Biochemist: The target is an imm11 family protein from Flavobacteriales, and the binder is a nanobody. Each chain is numbered sequentially as shown.

Target sequence: MKYYFLKHIINEGDIYIPFEYGDSITLLRDNKDSKLKKIPFVGKKETDYYAVTGHVISNHFKTFLELNTIPNIEFIPITFENKKKEELKAYAIKFTTTEDCIDPEKSDVVILLDTIREINKISFKKDFNMKFFLIKGYDYEIVVDNDMKEAMEKSNLKGISFTVIDENYKF

Starting nanobody: QVQLQESGGGLVQAGGSLRLSCAASGNFFSRLAFGWYRQAPGKEREFVAGIVIAGPDYADSVKGRFTISRDNAKNTVYLQMNSLKPEDTAVYYCAARFASSSFLYWGQGTQVTVSS

Structure prediction before any mutation:
């Protein structure tokens, strides 16, 4: 079973969310008070992945995930707004679970306070089988299996790429 | 835990330049987004500059005078401050974030004082 990290790719002119608003994204995703109800964005070209913080995606990507029946996610709508007051409707992905999916005997990772801080080698548990998920303790990057990677490529999702998680992957 | 250490602050005359450094500990540097904030006495901490995959962004008050950059080989983020004004006087803080985290790691701050 091959797994891949889903990577955010941005080209010149693509819409993105500036660093300073990352806290506001996560507060809104988690239904907590935020000073901002609309989050500023920059750029003009819509893609399907706008920010790694909060895993902010387009409606196109949300619809793709709904058609693929991913069991452990919720989509939290967030309104973004540029300086011209033009609105962008997008969604933060809220994962309701994270997966205890790495083999502790065959992996070499450093864990501090239940968070993976260093990866020298990742091996997945033999019977683990999910298509779109977060690793427990490592919620920075979404993981997909090969079937999901191919499905995303066929759907022409923009603003993403894939990095294989093999025995040579190091963090 | 990410630990951030600022350096390079000091006293400078108006019109002068300073370069702040933020050294980050740990193997996570390439996965972090970074920002600089500042706080003048009696004021709220305010955003100065940030850097994500898309590149840098700046507060309007510093745009064209300040430049944020990162050196992955040295695990260091820089803030080049040119054409300094007395209103730039503040404690400058480095901040870092992992993706999907609401938690910001903060440095202890470095004082910048711009005399007229």
């Amino acid at each position: 079973m091959k797994y891949y990290f889903l990577k955010h790719i941005i080209n010149e002119g693509d819409i993105y969310i500036p660093f300073e608003y990352g806290d506001s994204i996560t507060l809104l995703r988690d239904n907590k008070d935020s000073k901002l109800k609309k989050i500023p964005f920059v750029g003009k070209k819509e893609t399907d992945y706008y920010a790694v913080t909060g895993h902010v995606i387009s409606n196109h990507f949300k619809t793709f995930l709904e058609l693929n029946t991913i069991p452990n996610i919720e989509f939290i709508p967030i309104t973004f707004e540029n300086k011209k007051k033009e609105e962008l409707k997008a969604y933060a992905i809220k994962f309701t679970t994270t997966e205890d999916c790495i083999d502790p005997e065959k992996s070499d990772v450093v864990i501090l306070l239940d968070t993976i801080r260093e990866i020298n080698k990742i091996s997945f548990k033999k019977d683990f089988n999910m298509k779109f998920f977060l690793i427990k303790g490592y919620d920075y990057e979404i993981v997909v299996d090969n079937d999901m990677k191919e499905a995303m490529e066929k759907s022409n999702l923009k603003g993403i790429s894939f990095t294989v998680i093999d025995e040579n992957y190091k963090f | 835990q990410v630990q951030l250490q600022e350096s390079g602050g000091g006293l400078v005359q108006a019109g002068g330049s300073l370069r702040l450094s933020c050294a980050a500990s740990g193997n996570f540097f390439s996965r972090l987004a970074f920002g600089w904030y500042r706080q003048a006495p009696g004021k709220e901490r305010e955003f100065v500059a940030g850097i994500v995959i898309a590149g840098p962004d700046y507060a309007d008050s510093v745009k064209g005078r300040f430049t944020i950059s990162r050196d992955n080989a040295k695990n260091t983020v820089y803030l080049q401050m040119n054409s300094l004004k007395p209103e730039d006087t503040a404690v400058y803080y480095c901040a870092a974030r992992f993706a999907s985290s609401s938690f910001l790691y903060w440095g202890q701050g470095t004082q910048v004082t711009v005399s007229s």

The structures and the verdicts on every substitution here are computed, not measured in the laboratory. The first round is Asp57His in CDR2. Asp57 hydrogen-bonds to the target's Tyr16 and packs against Tyr16 and Pro18. What does histidine do there?

Structural biologist: Asp57His is predicted to be harmful. The model can no longer place the complex with confidence, so there are no new contacts to read. What is at risk is the aspartate's hydrogen bond to Tyr16. A likely reason is that histidine, a bulky ring without the carboxylate's negative charge, is a poor stand-in beside Tyr16. The starting design remains the current lead.

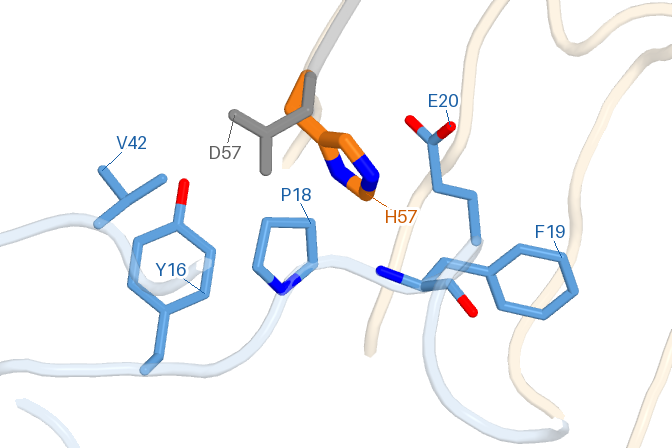
Asp57His, with the old side chain in gray, the new one in orange and target residues Tyr16, Pro18, Phe19, Glu20 and Val42 in blue, the variant laid onto the earlier design's pose. Here and below, any dashes link polar atoms that lie close in one sampled model; the description keeps to bonds found in a majority of the models.

Biochemist: The next round moves to CDR3, with Arg97His. Arg97 forms a salt bridge with the target's Asp23, hydrogen-bonds to the backbone of Phe19, and packs on Phe19 and Gly22. Can a smaller basic residue take over?

Structural biologist: This one, too, is predicted to be harmful. The modelled complex loses its definition, and none of the arginine's contacts can be confirmed for His97. Histidine is shorter and mostly uncharged at neutral pH, so it probably cannot both pair with Asp23 and reach Phe19's backbone. Arg97 stays, and the lead is unchanged.

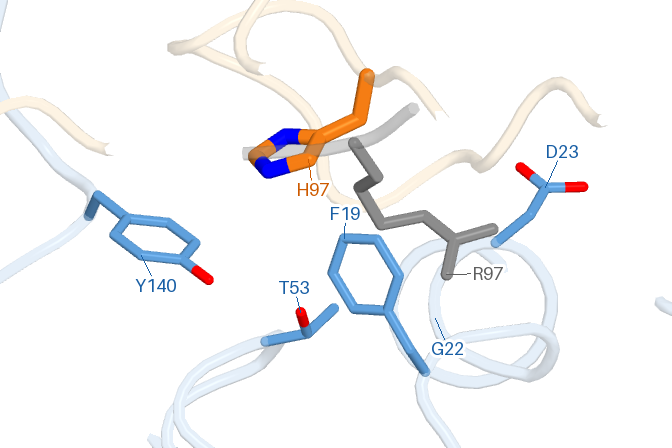
Arg97His, shown with target residues Phe19, Gly22, Asp23, Thr53 and Tyr140.

Biochemist: Staying in CDR3, consider Ser101Gly. Ser101 sits at the edge, making only slight contact with the target's Thr26.

Structural biologist: Ser101Gly is predicted to be helpful, by a clear margin. The contacts don't explain it: Gly101 grazes Thr26 just as the serine did. Glycine gives a loop more backbone freedom, which might let CDR3 settle better, but that is only a guess. Ser101Gly is carried forward, and the design containing it becomes the current lead.

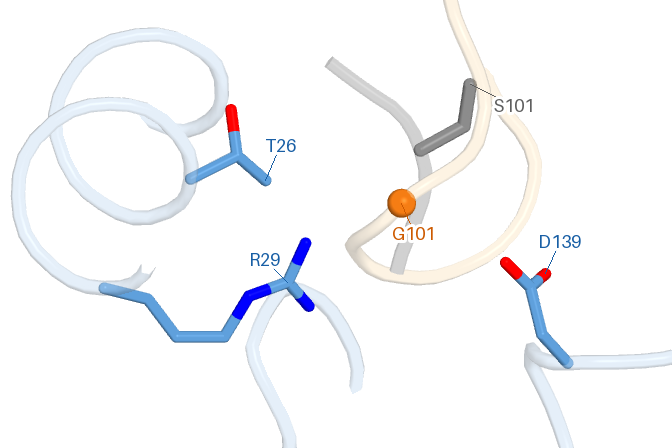
Ser101Gly, shown with target residues Thr26, Arg29 and Asp139.

Biochemist: With Gly101 in place, Asp57His comes round again. Asp57 still hydrogen-bonds to Tyr16 and packs on Pro18. Does the new background change the answer?

Structural biologist: No, Asp57His is again predicted to be harmful. As before, the model cannot settle on a dependable arrangement. The glycine in CDR3 does not make up for losing the aspartate, which fits the idea that Tyr16 favors a compact, negatively charged partner. The lead keeps Asp57.

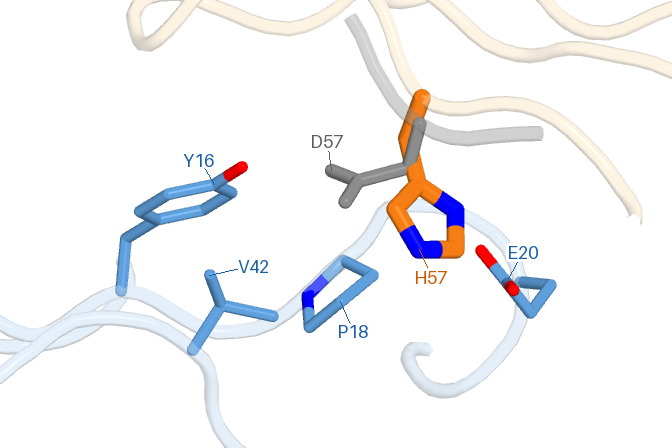
Asp57His in the Gly101 background, shown with target residues Tyr16, Pro18, Glu20 and Val42.

Biochemist: Now Gly35Lys, at the end of CDR1. Gly35 lies near the target's Phe19 but hardly contacts it.

Structural biologist: Gly35Lys is predicted to be severely harmful. No trustworthy interface survives in the model. The probable cause is size and charge together: a long, charged chain replaces a residue with no side chain at all, close to an aromatic ring. The lead does not change.

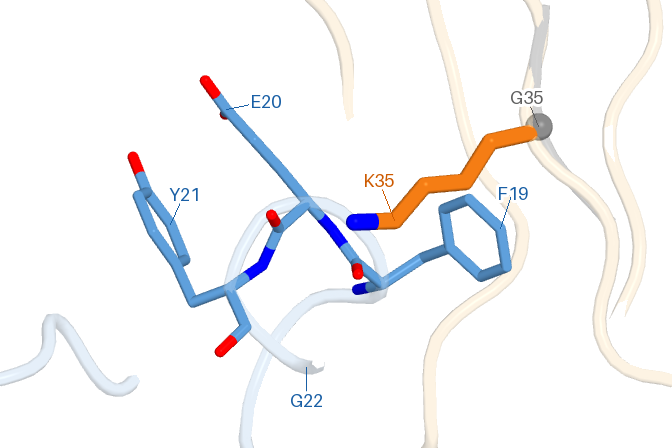
Gly35Lys, the variant laid onto the earlier design's pose, with target residues Phe19, Glu20, Tyr21 and Gly22.

Biochemist: Back to position 57, this time with Asp57Glu. The negative charge is kept and the side chain grows by one carbon. Is charge alone enough for Tyr16 and Pro18?

Structural biologist: Apparently not, since Asp57Glu is predicted to be highly harmful. The model gives no reliable placement, so the fate of the Tyr16 hydrogen bond is unknown. Because glutamate carries the same charge, the extra length is the natural suspect. Asp57 stays in the lead.

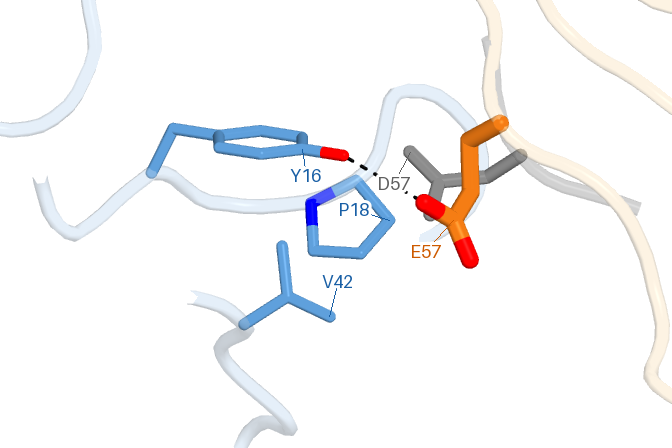
Asp57Glu, shown with target residues Tyr16, Pro18 and Val42.

Biochemist: Asn27Tyr is next, in CDR1. Asn27 hydrogen-bonds to the target's Glu118 and packs against it.

Structural biologist: Asn27Tyr is predicted to be harmless, with no real change either way. Here the model does hold, and it shows a trade: the contacts with Glu118 go, and Tyr27 packs on Arg117 instead. An aromatic ring can rest well against an arginine, which may offset the lost hydrogen bond. As there is no gain, the lead keeps Asn27.

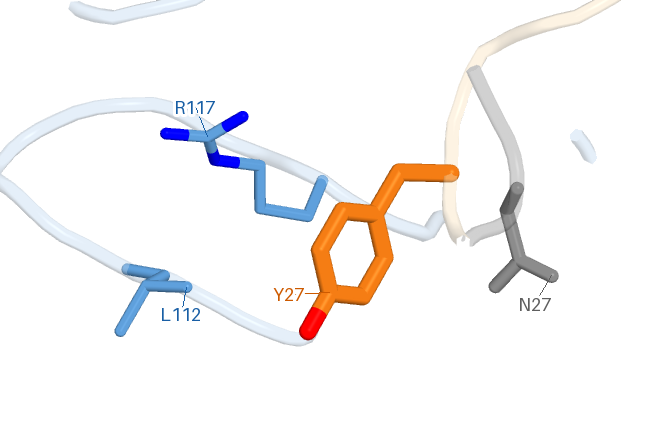
Asn27Tyr, the old binder laid onto the new pose, with target residues Leu112 and Arg117.

Biochemist: In CDR2, Ile51Tyr. Ile51 is a greasy residue that only just reaches the target's Phe19.

Structural biologist: The prediction is that Ile51Tyr is very harmful. The binding arrangement becomes uncertain throughout. With so little target contact to lose, the damage may come from fitting a larger, partly polar ring into the space isoleucine occupies. Ile51 remains in the lead.

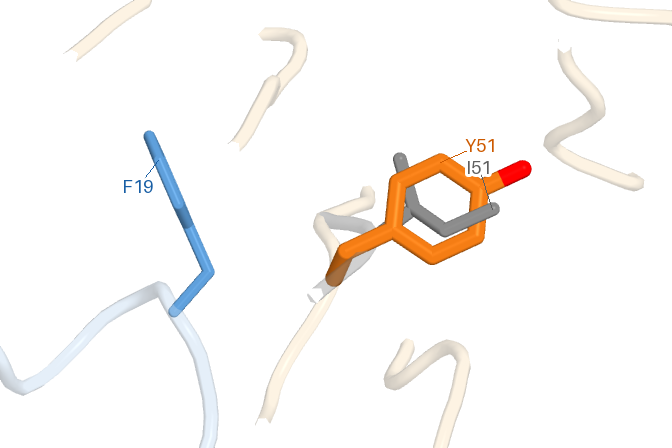
Ile51Tyr, the variant laid onto the earlier design's pose, with target residue Phe19.

Biochemist: Gly35Ala returns to the site near Phe19, and adds just one methyl group.

Structural biologist: Even so, Gly35Ala is predicted to be badly harmful. The model again fails to commit to an interface. Alanine brings no charge and very little bulk, so this position seems to have almost no spare room, a reading that also suits the lysine result. Gly35 is retained.

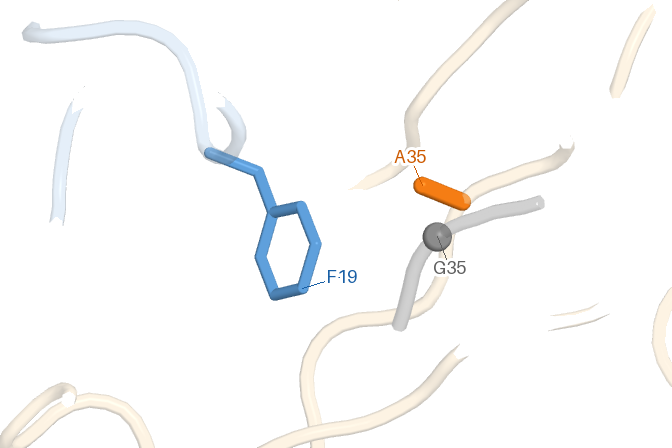
Gly35Ala, shown with target residue Phe19.

Biochemist: Arg31Lys, in CDR1, keeps the positive charge. Arg31 has a salt bridge with the target's Glu141, hydrogen bonds to Tyr138 and Tyr169, and packing on Tyr138, Tyr140 and Phe171.

Structural biologist: Arg31Lys is predicted to be harmless, leaving the design about level with the lead. Lys31 keeps the salt bridge, the hydrogen bond to Tyr138 and the packing on Tyr140 and Phe171. It gives up the hydrogen bond to Tyr169 and the packing on Tyr138. Nearby, the binder's Ala99 stops packing on Tyr140, while its backbone gains a hydrogen bond to Thr53. The retained charge pairing with Glu141 probably matters most. The lead still has Arg31.

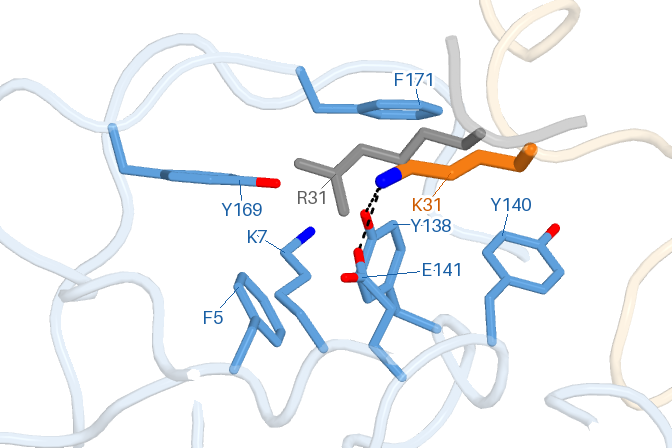
Arg31Lys, shown with target residues Phe5, Lys7, Tyr138, Tyr140, Glu141, Tyr169 and Phe171.

Biochemist: Ala54Phe, in CDR2. Ala54 is small and packs on the target's Ile10 and Tyr16. Would a large aromatic ring cover them better?

Structural biologist: Ala54Phe is predicted to be profoundly harmful. Greasy neighbors might seem to invite a phenylalanine, yet the model finds no convincing pose for it. The likeliest explanation is crowding, because Ala54 already touches both residues and leaves little space for a ring. Ala54 stays.

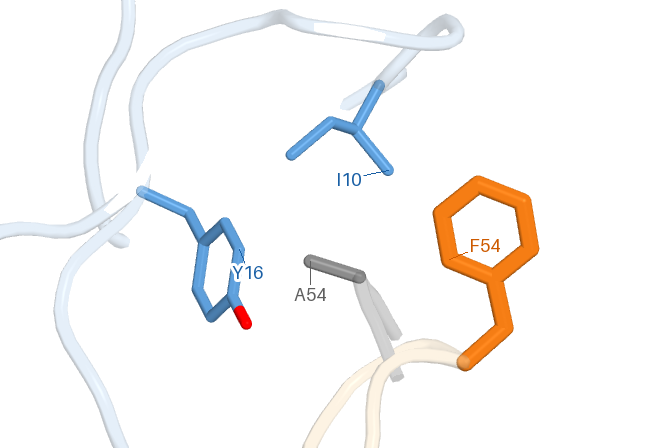
Ala54Phe, the variant laid onto the earlier design's pose, with target residues Ile10 and Tyr16.

Biochemist: Gly50Tyr is also in CDR2, where the glycine has only a faint contact with Phe19.

Structural biologist: Gly50Tyr is predicted to be strongly harmful. The interface can't be modelled with any certainty. Going from no side chain to a large ring probably overfills the space near Phe19. The lead keeps Gly50.

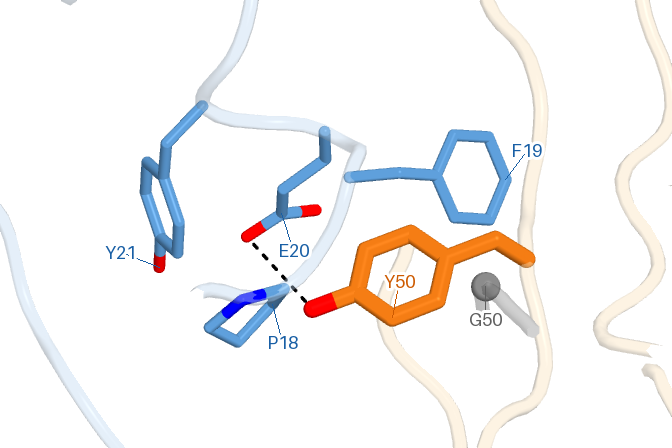
Gly50Tyr, shown with target residues Pro18, Phe19, Glu20 and Tyr21.

Biochemist: Ile51Gln revisits the neighboring position. Glutamine is closer to isoleucine in size than tyrosine is, but it is polar.

Structural biologist: Ile51Gln is predicted to be greatly harmful as well. Once more the model offers no firm arrangement. Size alone is a weak explanation this time. Both replacements are more polar than isoleucine, so the site probably wants a purely greasy side chain. Ile51 is kept.

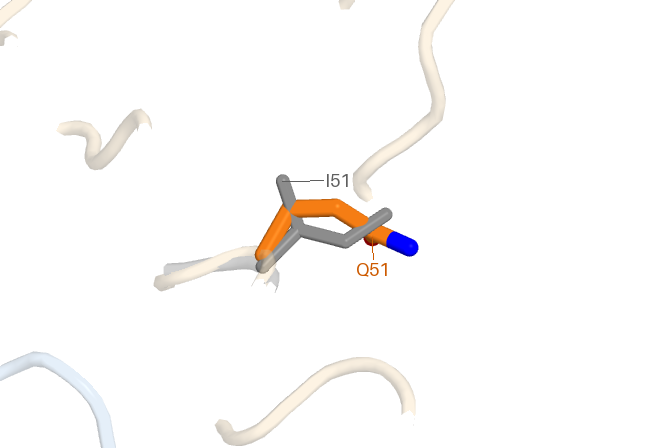
Ile51Gln, with no target residue close enough to be drawn.

Biochemist: Phe98Pro, in CDR3. Phe98 packs on the target's Tyr140, and proline is smaller and more rigid.

Structural biologist: Phe98Pro is predicted to be helpful, and by a large margin. Pro98 still packs on Tyr140. Over in CDR1, Asn27 swaps its hydrogen bond to Glu118 for one to the backbone of Ile119, and Phe28 adds packing on Ile119 and Tyr138. Proline's rigidity may hold CDR3 in a favorable shape, though the contacts cannot prove it. The new lead carries Ser101Gly and Phe98Pro.

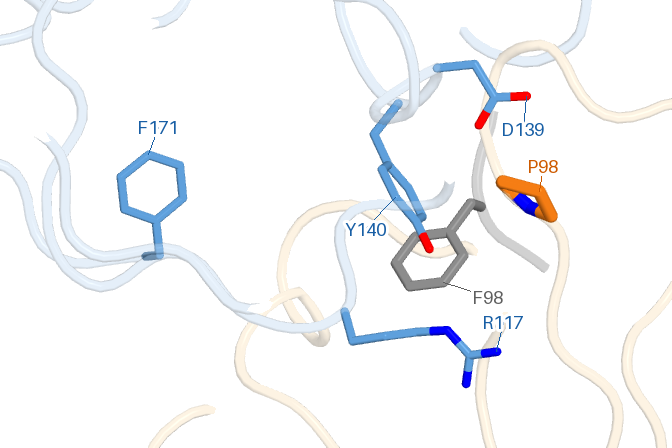
Phe98Pro, shown with target residues Arg117, Asp139, Tyr140 and Phe171.

Biochemist: On that lead, Arg31Ile removes the charge. Arg31 now has its salt bridge with Glu141, hydrogen bonds to Tyr138 and Tyr169, and packing on Tyr140, Glu141, Tyr169 and Phe171.

Structural biologist: Arg31Ile is predicted to be drastically harmful. The binder shifts on the target, and Ile31 finds no lasting contact. Asn27 loses its hydrogen bond to the backbone of Ile119, and Phe28 loses its packing on Ile116 and Glu118. New contacts appear, with Phe29 on Thr115, Phe103 on Asp23, and Ser100 hydrogen-bonded to the backbone of Gly54, but they don't compensate. Lysine was tolerated here and isoleucine is not, which points to the positive charge facing Glu141. Arg31 stays.

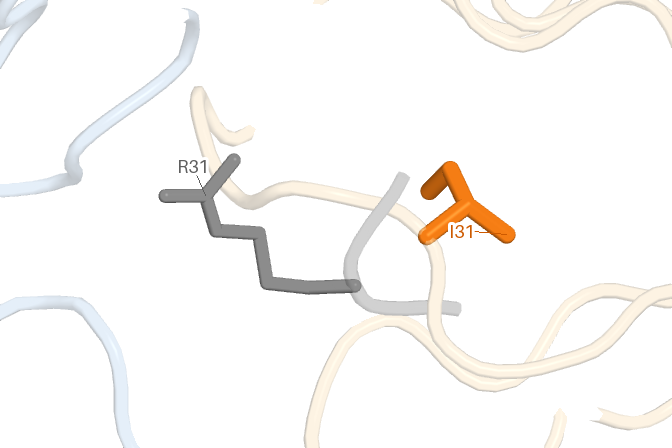
Arg31Ile, the old binder laid onto the new pose, with no target residue close enough to be drawn.

Biochemist: Gly101Gln puts a longer, polar side chain at the CDR3 edge. Gly101 lightly touches the target's Thr26, Arg29 and Asp139.

Structural biologist: Gly101Gln is predicted to be neutral, neither helping nor hurting noticeably. Gln101 keeps the light touches on Thr26 and Asp139 and drops the one on Arg29. The extra length wins no firm contact, perhaps because this edge is loosely packed. The lead keeps Gly101.

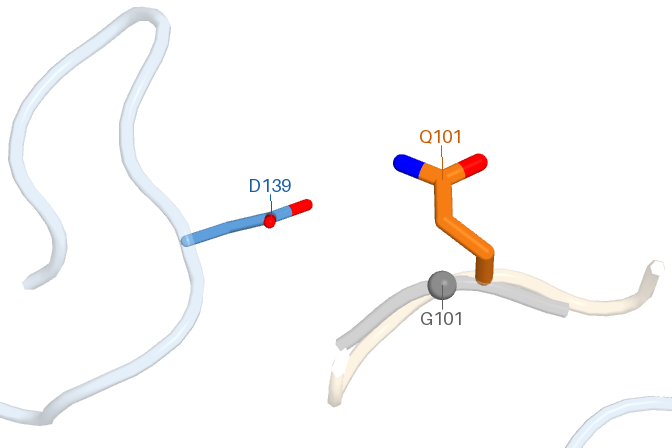
Gly101Gln, shown with target residue Asp139.

Biochemist: Asp57Phe trades the aspartate for a greasy ring. Asp57 hydrogen-bonds to Tyr16 and packs on Tyr16 and Pro18.

Structural biologist: Asp57Phe is predicted to be extremely harmful. The model loses its grip on the complex. Phenylalanine cannot hydrogen-bond through its side chain, and it is much bulkier than aspartate. Histidine, glutamate and phenylalanine have now all fallen short, so the site seems to need aspartate's charge and its short length together. Asp57 remains.

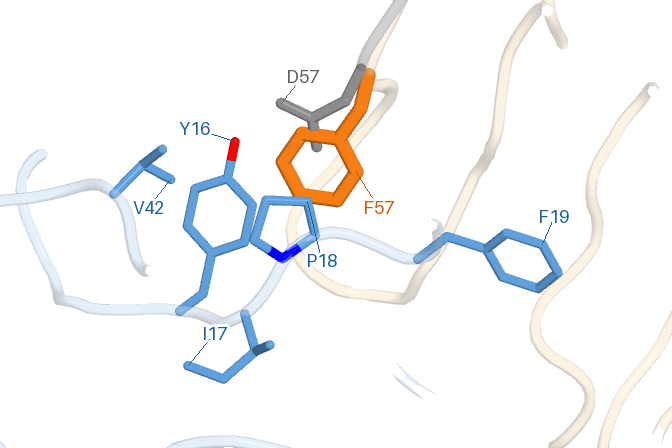
Asp57Phe, the variant laid onto the earlier design's pose, with target residues Tyr16, Ile17, Pro18, Phe19 and Val42.

Biochemist: Gly55Trp, in CDR2, replaces a glycine that has no steady contact with the target by the largest side chain available.

Structural biologist: Gly55Trp is predicted to be helpful, again by a large margin. Trp55 packs on Ile10, Asn11, Glu12 and Tyr16, and its side chain hydrogen-bonds to the backbone of Ile10. In exchange, Val52 loses its packing on Tyr16, and Ala54 loses its contacts with Ile10 and Tyr16. The broad aromatic surface probably more than replaces them. Gly55Trp is carried forward.

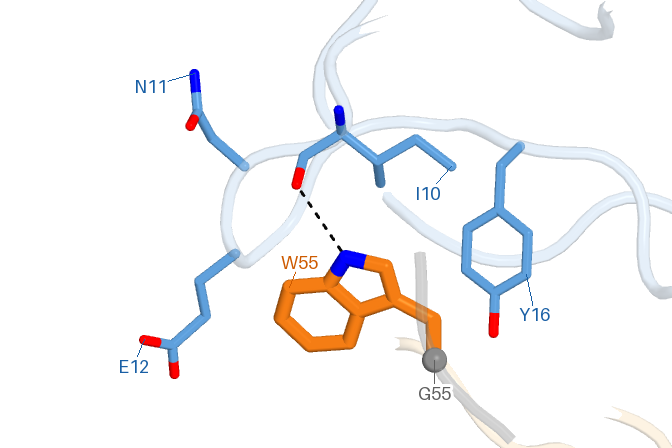
Gly55Trp, shown with target residues Ile10, Asn11, Glu12 and Tyr16.

Biochemist: Where does that leave the design?

Structural biologist: The last lead is the best overall. It carries Ser101Gly + Phe98Pro + Gly55Trp and is predicted to be far better than the start, with a confidently modelled interface.

Final design: QVQLQESGGGLVQAGGSLRLSCAASGNFFSRLAFGWYRQAPGKEREFVAGIVIAWPDYADSVKGRFTISRDNAKNTVYLQMNSLKPEDTAVYYCAARPASGSFLYWGQGTQVTVSS

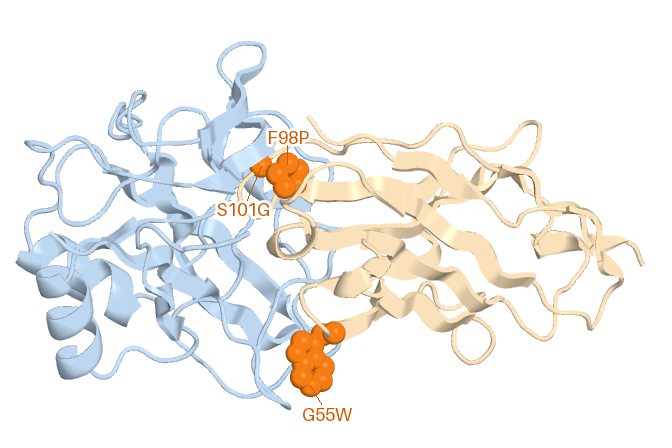
The whole final complex, with the target in pale blue, the binder in pale orange, and the side chains that differ from the start as orange spheres.

Biochemist: So what does this target want from a binder?

Structural biologist: The predictions favor charge in three places. Position 31 needs a positive side chain facing Glu141: arginine and lysine come out level, while isoleucine fails. Position 97 favors arginine, which reaches both Asp23 and the backbone of Phe19; histidine is the only alternative tried. Position 57 favors aspartate beside Tyr16 and Pro18, and neither a longer acid nor a ring replaces it.

Near Phe19, the advice is to leave things small and greasy: glycine at 35 and 50, isoleucine at 51. These residues scarcely touch the target, yet every change tried there is predicted to be very costly. Bulk pays only where there is room. Tryptophan at 55 covers Ile10 to Glu12 and Tyr16, whereas phenylalanine at the adjacent position 54 is predicted to ruin the fit.

In CDR3, proline at 98 keeps the contact with Tyr140 and is strongly favored. Glycine at 101 is favored over serine, for reasons the contacts don't show, and glutamine does equally well. Position 27 is forgiving, at least between asparagine and tyrosine. Phe28 makes many contacts in the final model, but it was never varied, so its importance remains an inference.